Our target is a DRBM domain-containing protein from Pseudomonadota.

Target sequence: MKKADPVLNYEEFPHLCYDVVKIEKAELPSGGSNGTCYRYVVANSVSSVTGYRQGTKREVTQYCAALIVDLNLRTIPKKKV

Starting antibody Fv, numbered sequentially along each chain: VH: QVQLQQWGAGLLKPSETLSLTCAVYGGSLSGYYWSWIRQPPGKGLEWIGEIDHSGSTNYNPSLKSRVTMSVDTSKNQFSLKVSSVTAADTAVYFCARALGPGLELDVWGKGTTVTVSS VL: QSVLTQPPSASGTPGQRVSISCSGSSSNIGIVSVWWYQQLPGTAPKLLIFKNNFRPSGVPDRFSGSKSGTSASLAISGLRSEDEADYYCAARDVDLGMNVFGTGTKVTVL

Every structure and binding outcome here comes from computation rather than measurement.

## Step 1: Light 33

We begin with light p.Ser33Gly, and computed binding stays about level. This CDR-L1 serine only grazes target Asp19, and glycine makes no lasting contact, so the side chain seems to contribute little here. The starting design remains our reference, the best design so far, on which each change is made.

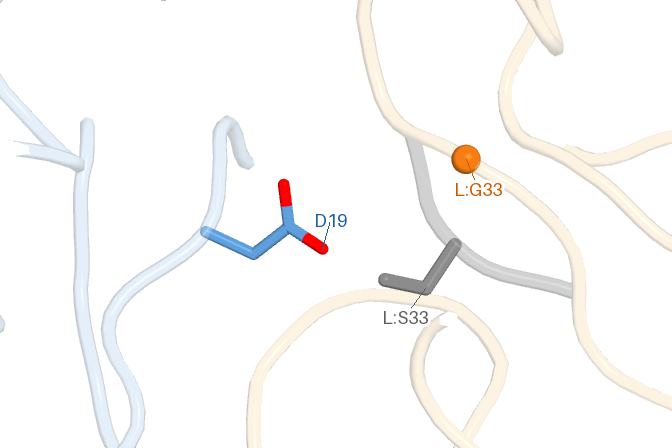
Light p.Ser33Gly near target Asp19, with the old side chain in gray, the new in orange and the target in blue. Each close-up shows one of several predicted models, with close polar atoms joined by dashes; the text counts only contacts that most of the models share.

## Step 2: Light 51 and 54

Next comes light p.Lys51His/p.Phe54Val in CDR-L2, and computed binding goes up sharply. Light Lys51 lies against target Cys17 and forms a salt bridge with target Asp19. Histidine gives up that bridge, keeps Cys17, and both packs against and hydrogen-bonds to target Tyr10. Valine touches target Tyr10 and Glu11, as phenylalanine does, while light Phe50 now reaches Tyr10 too.

A closer fit around this tyrosine may outweigh the lost charge pair, though we cannot credit either change alone. Both enter the reference.

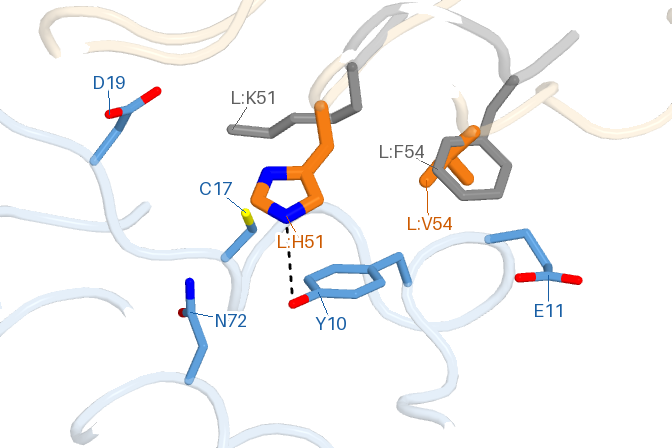
Light p.Lys51His/p.Phe54Val among target Tyr10, Glu11, Cys17 and Asp19.

## Step 3: Heavy 99 and light 95

With heavy p.Leu99Glu/light p.Asp95Ser, the antibody is far less likely to bind, by the model. In the reference, the leucine rests on target Pro14 and makes a backbone hydrogen bond to target Ser45, while the aspartate pairs with target Lys57. The variant cannot be placed reliably, so we can only suspect the loss of a nonpolar contact and a salt bridge. We keep neither change.

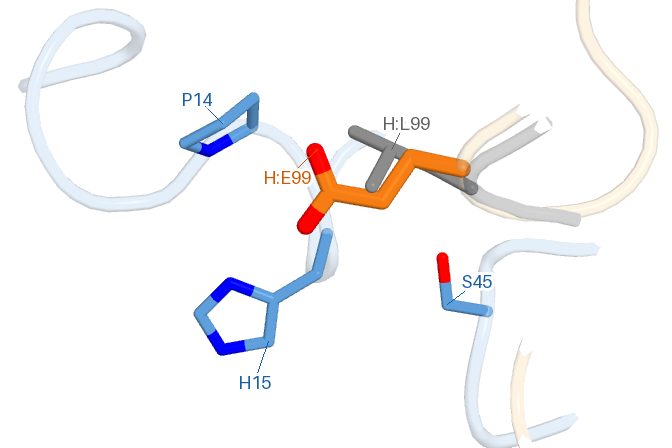
Heavy p.Leu99Glu beside target Pro14, His15 and Ser45.

## Step 4: Heavy 99 and light 50

The pair heavy p.Leu99Val/light p.Phe50Arg is expected to hurt. Valine meets target His15 instead of Pro14, and the backbone bond to target Ser45 passes to heavy Gly100. In the light framework, arginine keeps phenylalanine's contact with target Pro14 and bonds to the backbone of target Glu11, but leaves Tyr10. Light His51 also loses its hydrogen bond to that tyrosine. Disturbing this cluster is one plausible cost, and the reference stands.

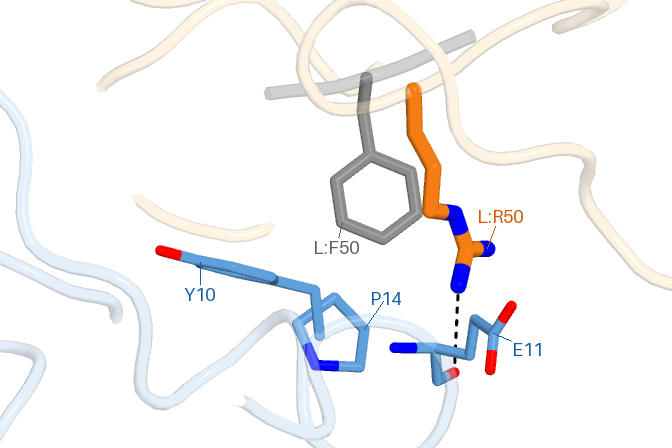
Light p.Phe50Arg with target Tyr10, Glu11 and Pro14.

## Step 5: Heavy 101

Computed binding goes down steeply with heavy p.Pro101Glu. The proline sits against target Val21, whereas the glutamate variant yields no trustworthy arrangement of the complex. A charge may suit this nonpolar spot poorly, and CDR-H3 may miss proline's rigidity. Proline stays.

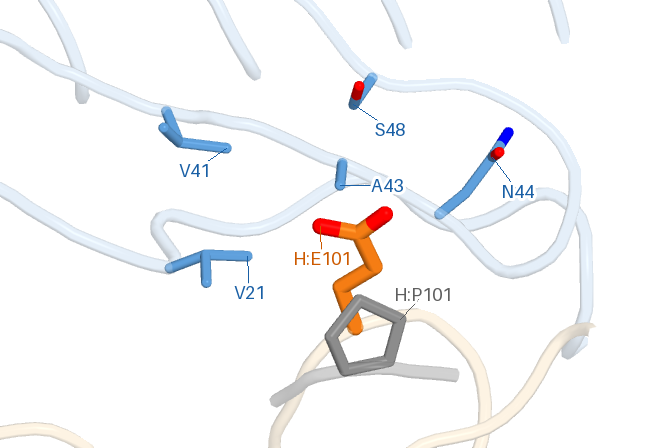
Heavy p.Pro101Glu near target Val21, Ala43 and Asn44.

## Step 6: Light 54 and 95

Now take light p.Val54Tyr/p.Asp95Ser, which is predicted to bind much more weakly. Tyrosine retains valine's contacts with target Tyr10 and Glu11, and serine replaces the salt bridge to target Lys57 with a hydrogen bond. Extra bulk at one site, lost charge at the other, or both could be responsible. We set the pair aside.

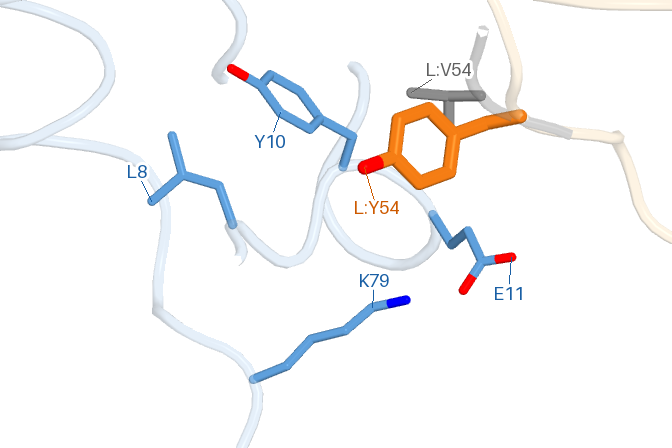
Light p.Val54Tyr among target Leu8, Tyr10, Glu11 and Lys79.

## Step 7: Heavy 103

Shortening a side chain with heavy p.Leu103Val lowers computed binding. Leucine reaches target Asn44, while valine holds no consistent contact with the target. Both are hydrophobic, so reach is probably what matters, and we retain leucine.

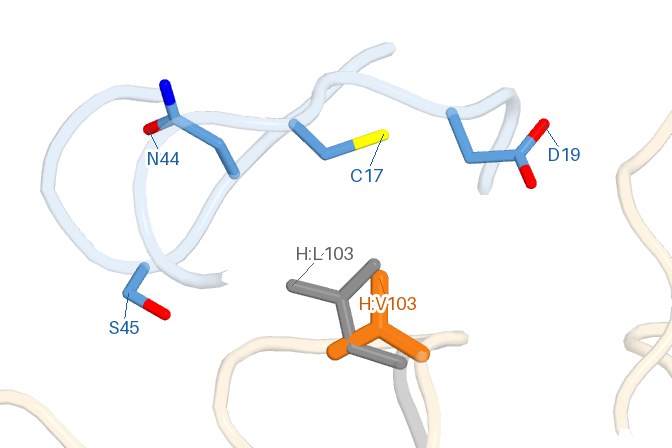
Heavy p.Leu103Val with target Cys17, Asp19, Asn44 and Ser45.

## Step 8: Heavy 101 and light 54

Together, heavy p.Pro101Leu/light p.Val54Tyr are expected to hurt considerably. Leucine keeps target Val21 and adds Ala43, while tyrosine keeps target Tyr10 but drops Glu11. Elsewhere, heavy Leu103 leaves target Asn44, and light His51 loses its hydrogen bond to target Tyr10. The larger residues may be displacing their neighbours. Tyrosine at light 54 also appears in step 6, but neither step isolates it. The reference is unchanged.

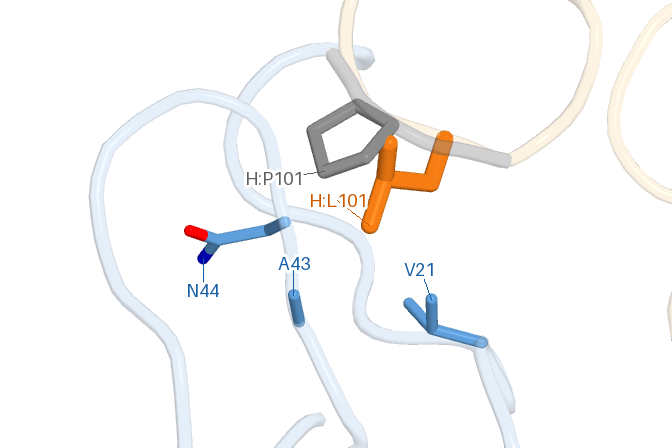
Heavy p.Pro101Leu beside target Val21, Ala43 and Asn44.

## Step 9: Heavy 104

With heavy p.Glu104Trp, the design is predicted to bind more tightly. Glutamate merely brushes target Pro14, whereas tryptophan lies against both Pro14 and Cys17. Its broad ring likely covers these largely nonpolar residues in a way a carboxylate cannot. We carry this change into the reference.

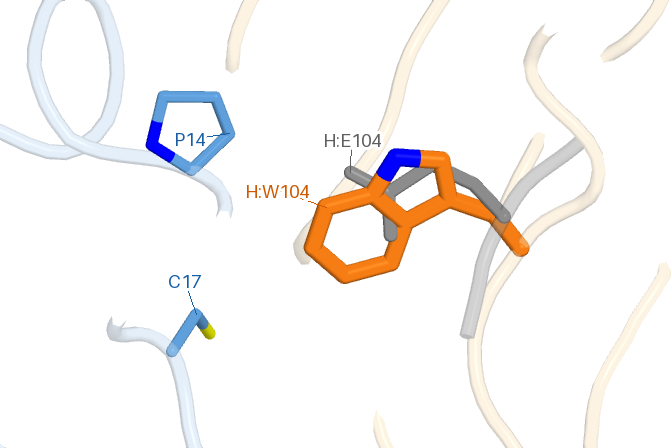
Heavy p.Glu104Trp next to target Pro14 and Cys17.

## Step 10: Heavy 100

Adding a side chain through heavy p.Gly100Leu makes binding less likely, by the model. Glycine only skims target Asn44 and Ser45, and leucine packs against both. But three heavy-chain neighbours lose contacts: Leu99 with target Pro14, Pro101 with target Ala43, and Leu103 with target Asn44. Glycine, which we keep, seems to let the rest of the loop settle.

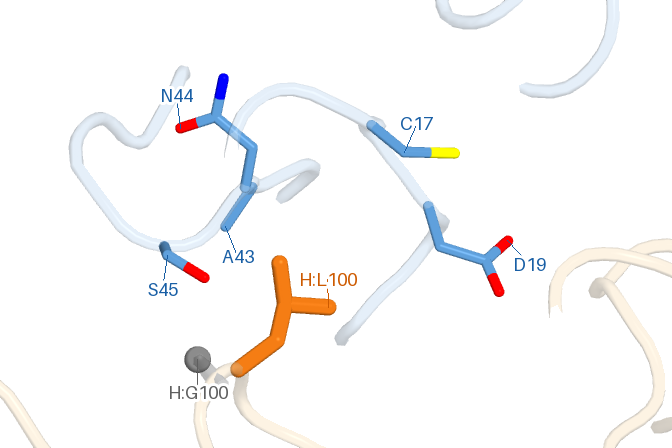
Heavy p.Gly100Leu near target Ala43, Asn44 and Ser45.

## Step 11: Light 55

The change light p.Arg55Ser leaves predicted binding essentially where it is. Either residue has only a glancing contact with target Glu11, which suggests a peripheral position. The reference keeps arginine.

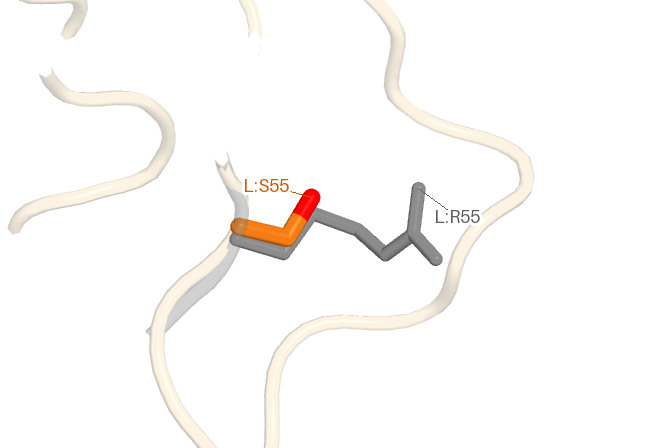
Light p.Arg55Ser, with no target residue near enough to be drawn.

## Step 12: Light 94

In CDR-L3, light p.Val94Tyr sends computed binding down. Valine touches Val20, Lys22 and Ile23 on a target strand and bonds to Ile23, backbone to backbone. Tyrosine preserves all this and adds packing and a hydrogen bond with target Thr61. The contacts do not explain the decline, and we stay with valine.

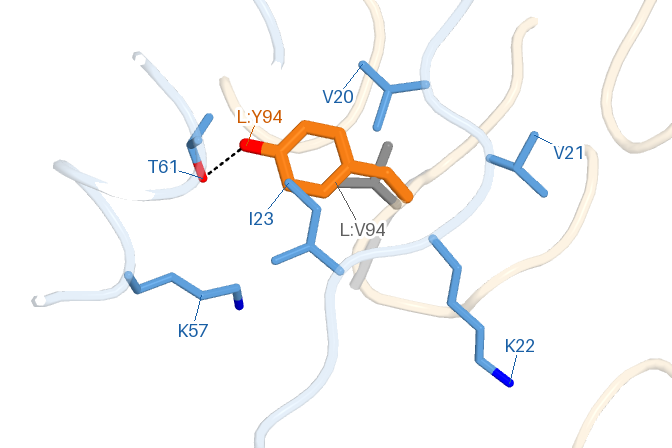
Light p.Val94Tyr among target Val20, Lys22, Ile23 and Thr61.

## Step 13: Light 94 again

At the same position, light p.Val94Asp is expected to make little difference. Aspartate gives up valine's packing, but hydrogen-bonds to the backbone of target Ile23 and forms a salt bridge with target Lys57. Some contacts elsewhere disappear, including that of heavy Trp104 with target Pro14. The charge pair may roughly offset the lost packing, and valine remains.

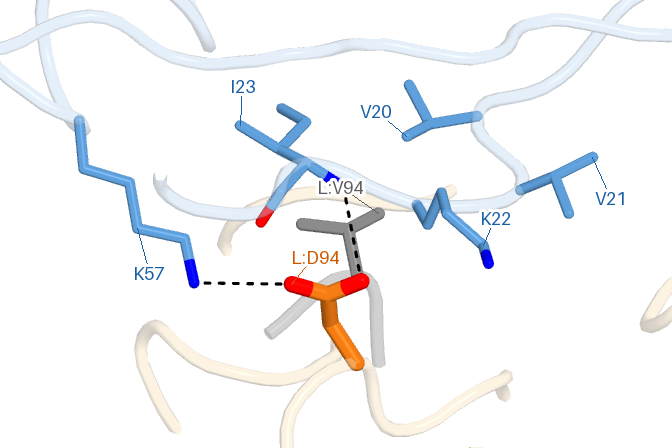
Light p.Val94Asp with target Val20, Lys22, Ile23 and Lys57.

## Step 14: Light 54

For light p.Val54Arg, the prediction is much weaker binding. Valine contacts target Tyr10 and Glu11, but arginine keeps only Tyr10 and forms no salt bridge with the glutamate. Alongside the phenylalanine and tyrosine designs, this single change suggests that the site prefers a compact side chain. We do not adopt it.

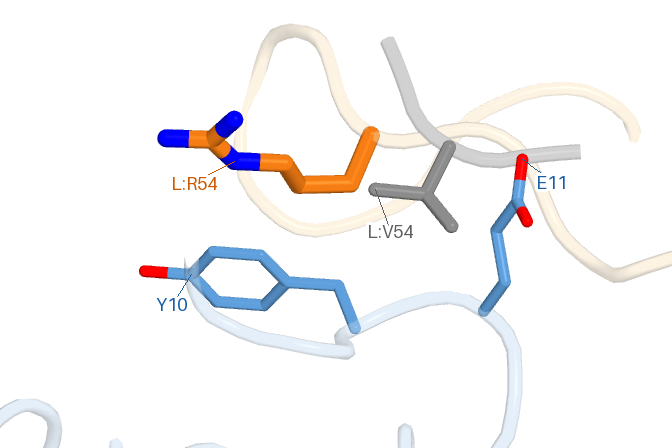
Light p.Val54Arg beside target Tyr10 and Glu11.

## Step 15: Light 97

When we make light p.Gly97Pro, computed binding goes up. Glycine has no stable contact with the target, while the proline ring rests against target Lys22. Proline may also steady CDR-L3 beside the target strand, since it restricts backbone motion. This becomes the reference.

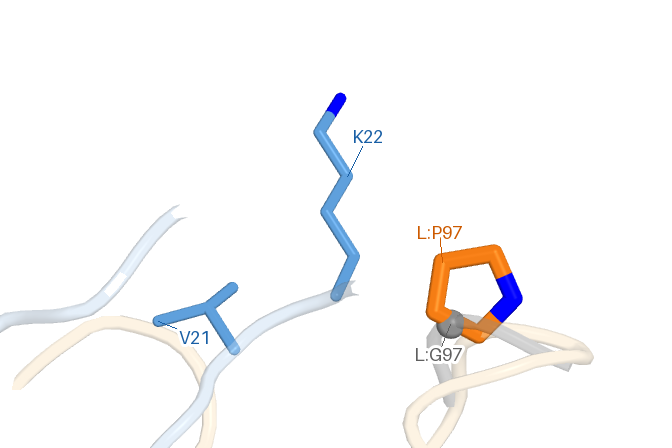
Light p.Gly97Pro near target Val21 and Lys22.

## Step 16: Heavy 99 and 101

The design with heavy p.Leu99Thr/p.Pro101Ser is predicted to bind more weakly. Leucine covers target Pro14 and His15, whereas threonine just grazes target Ser45, whose hydrogen bond shifts to the backbone of heavy Gly100. Serine keeps target Ala43 but trades Val21 for Asn44, which heavy Leu103 no longer touches. Together, these small polar residues appear to sacrifice useful nonpolar packing, and we keep neither.

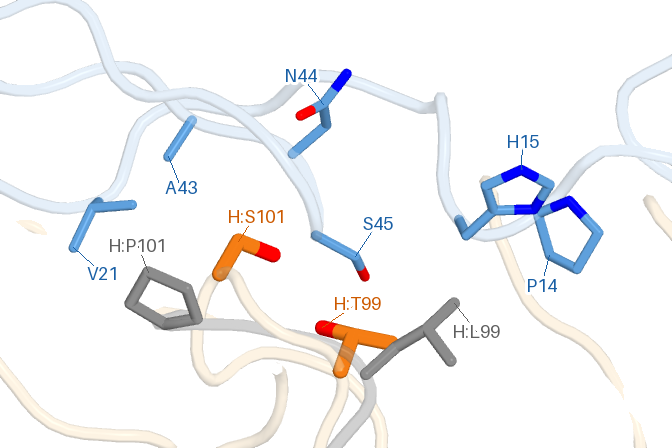
Heavy p.Leu99Thr/p.Pro101Ser among target Pro14, His15, Val21, Ala43, Asn44 and Ser45.

## What this target asks of a binder

The best design overall carries heavy p.Glu104Trp and light p.Lys51His/p.Phe54Val/p.Gly97Pro. By the model, it is far more likely to bind than the starting antibody, and its interface is predicted with confidence.

Final sequences: VH: QVQLQQWGAGLLKPSETLSLTCAVYGGSLSGYYWSWIRQPPGKGLEWIGEIDHSGSTNYNPSLKSRVTMSVDTSKNQFSLKVSSVTAADTAVYFCARALGPGLWLDVWGKGTTVTVSS VL: QSVLTQPPSASGTPGQRVSISCSGSSSNIGIVSVWWYQQLPGTAPKLLIFHNNVRPSGVPDRFSGSKSGTSASLAISGLRSEDEADYYCAARDVDLPMNVFGTGTKVTVL

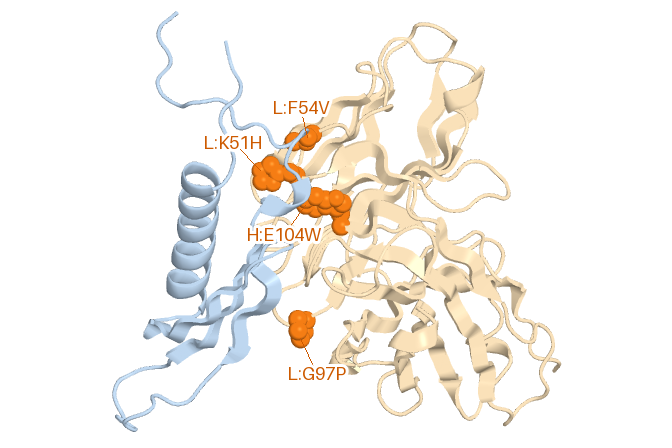
The whole final complex, with the target in pale blue, the binder in pale orange and side chains that differ from the start as orange spheres.

Around target Tyr10, Pro14 and Cys17, the predictions favor a close fit of rings: light Phe50, a hydrogen-bonding light His51 and heavy Trp104, with a compact valine at light 54. Elsewhere in CDR-H3, they favor leucines at heavy 99 and 103, glycine at heavy 100, and proline at heavy 101 against target Val21. The evidence for heavy 99 and light 50 and 51 comes only from paired changes.

Along the target strand from Val20 to Ile23, they favor proline at light 97 and accept valine or aspartate at light 94. The salt bridge from light Asp95 to target Lys57 looks worth keeping, although that residue is never changed alone. Light 33 and 55 tolerate the smaller residues tried, even though light Ser33 hydrogen-bonds to target Asp19 in the final model.

The predictions argue against bulk at light 54, light 94 and heavy 100, a shorter side chain at heavy 103, and polar or charged residues at heavy 99 and 101. Above all, they favor added packing that leaves the neighbouring contacts in place.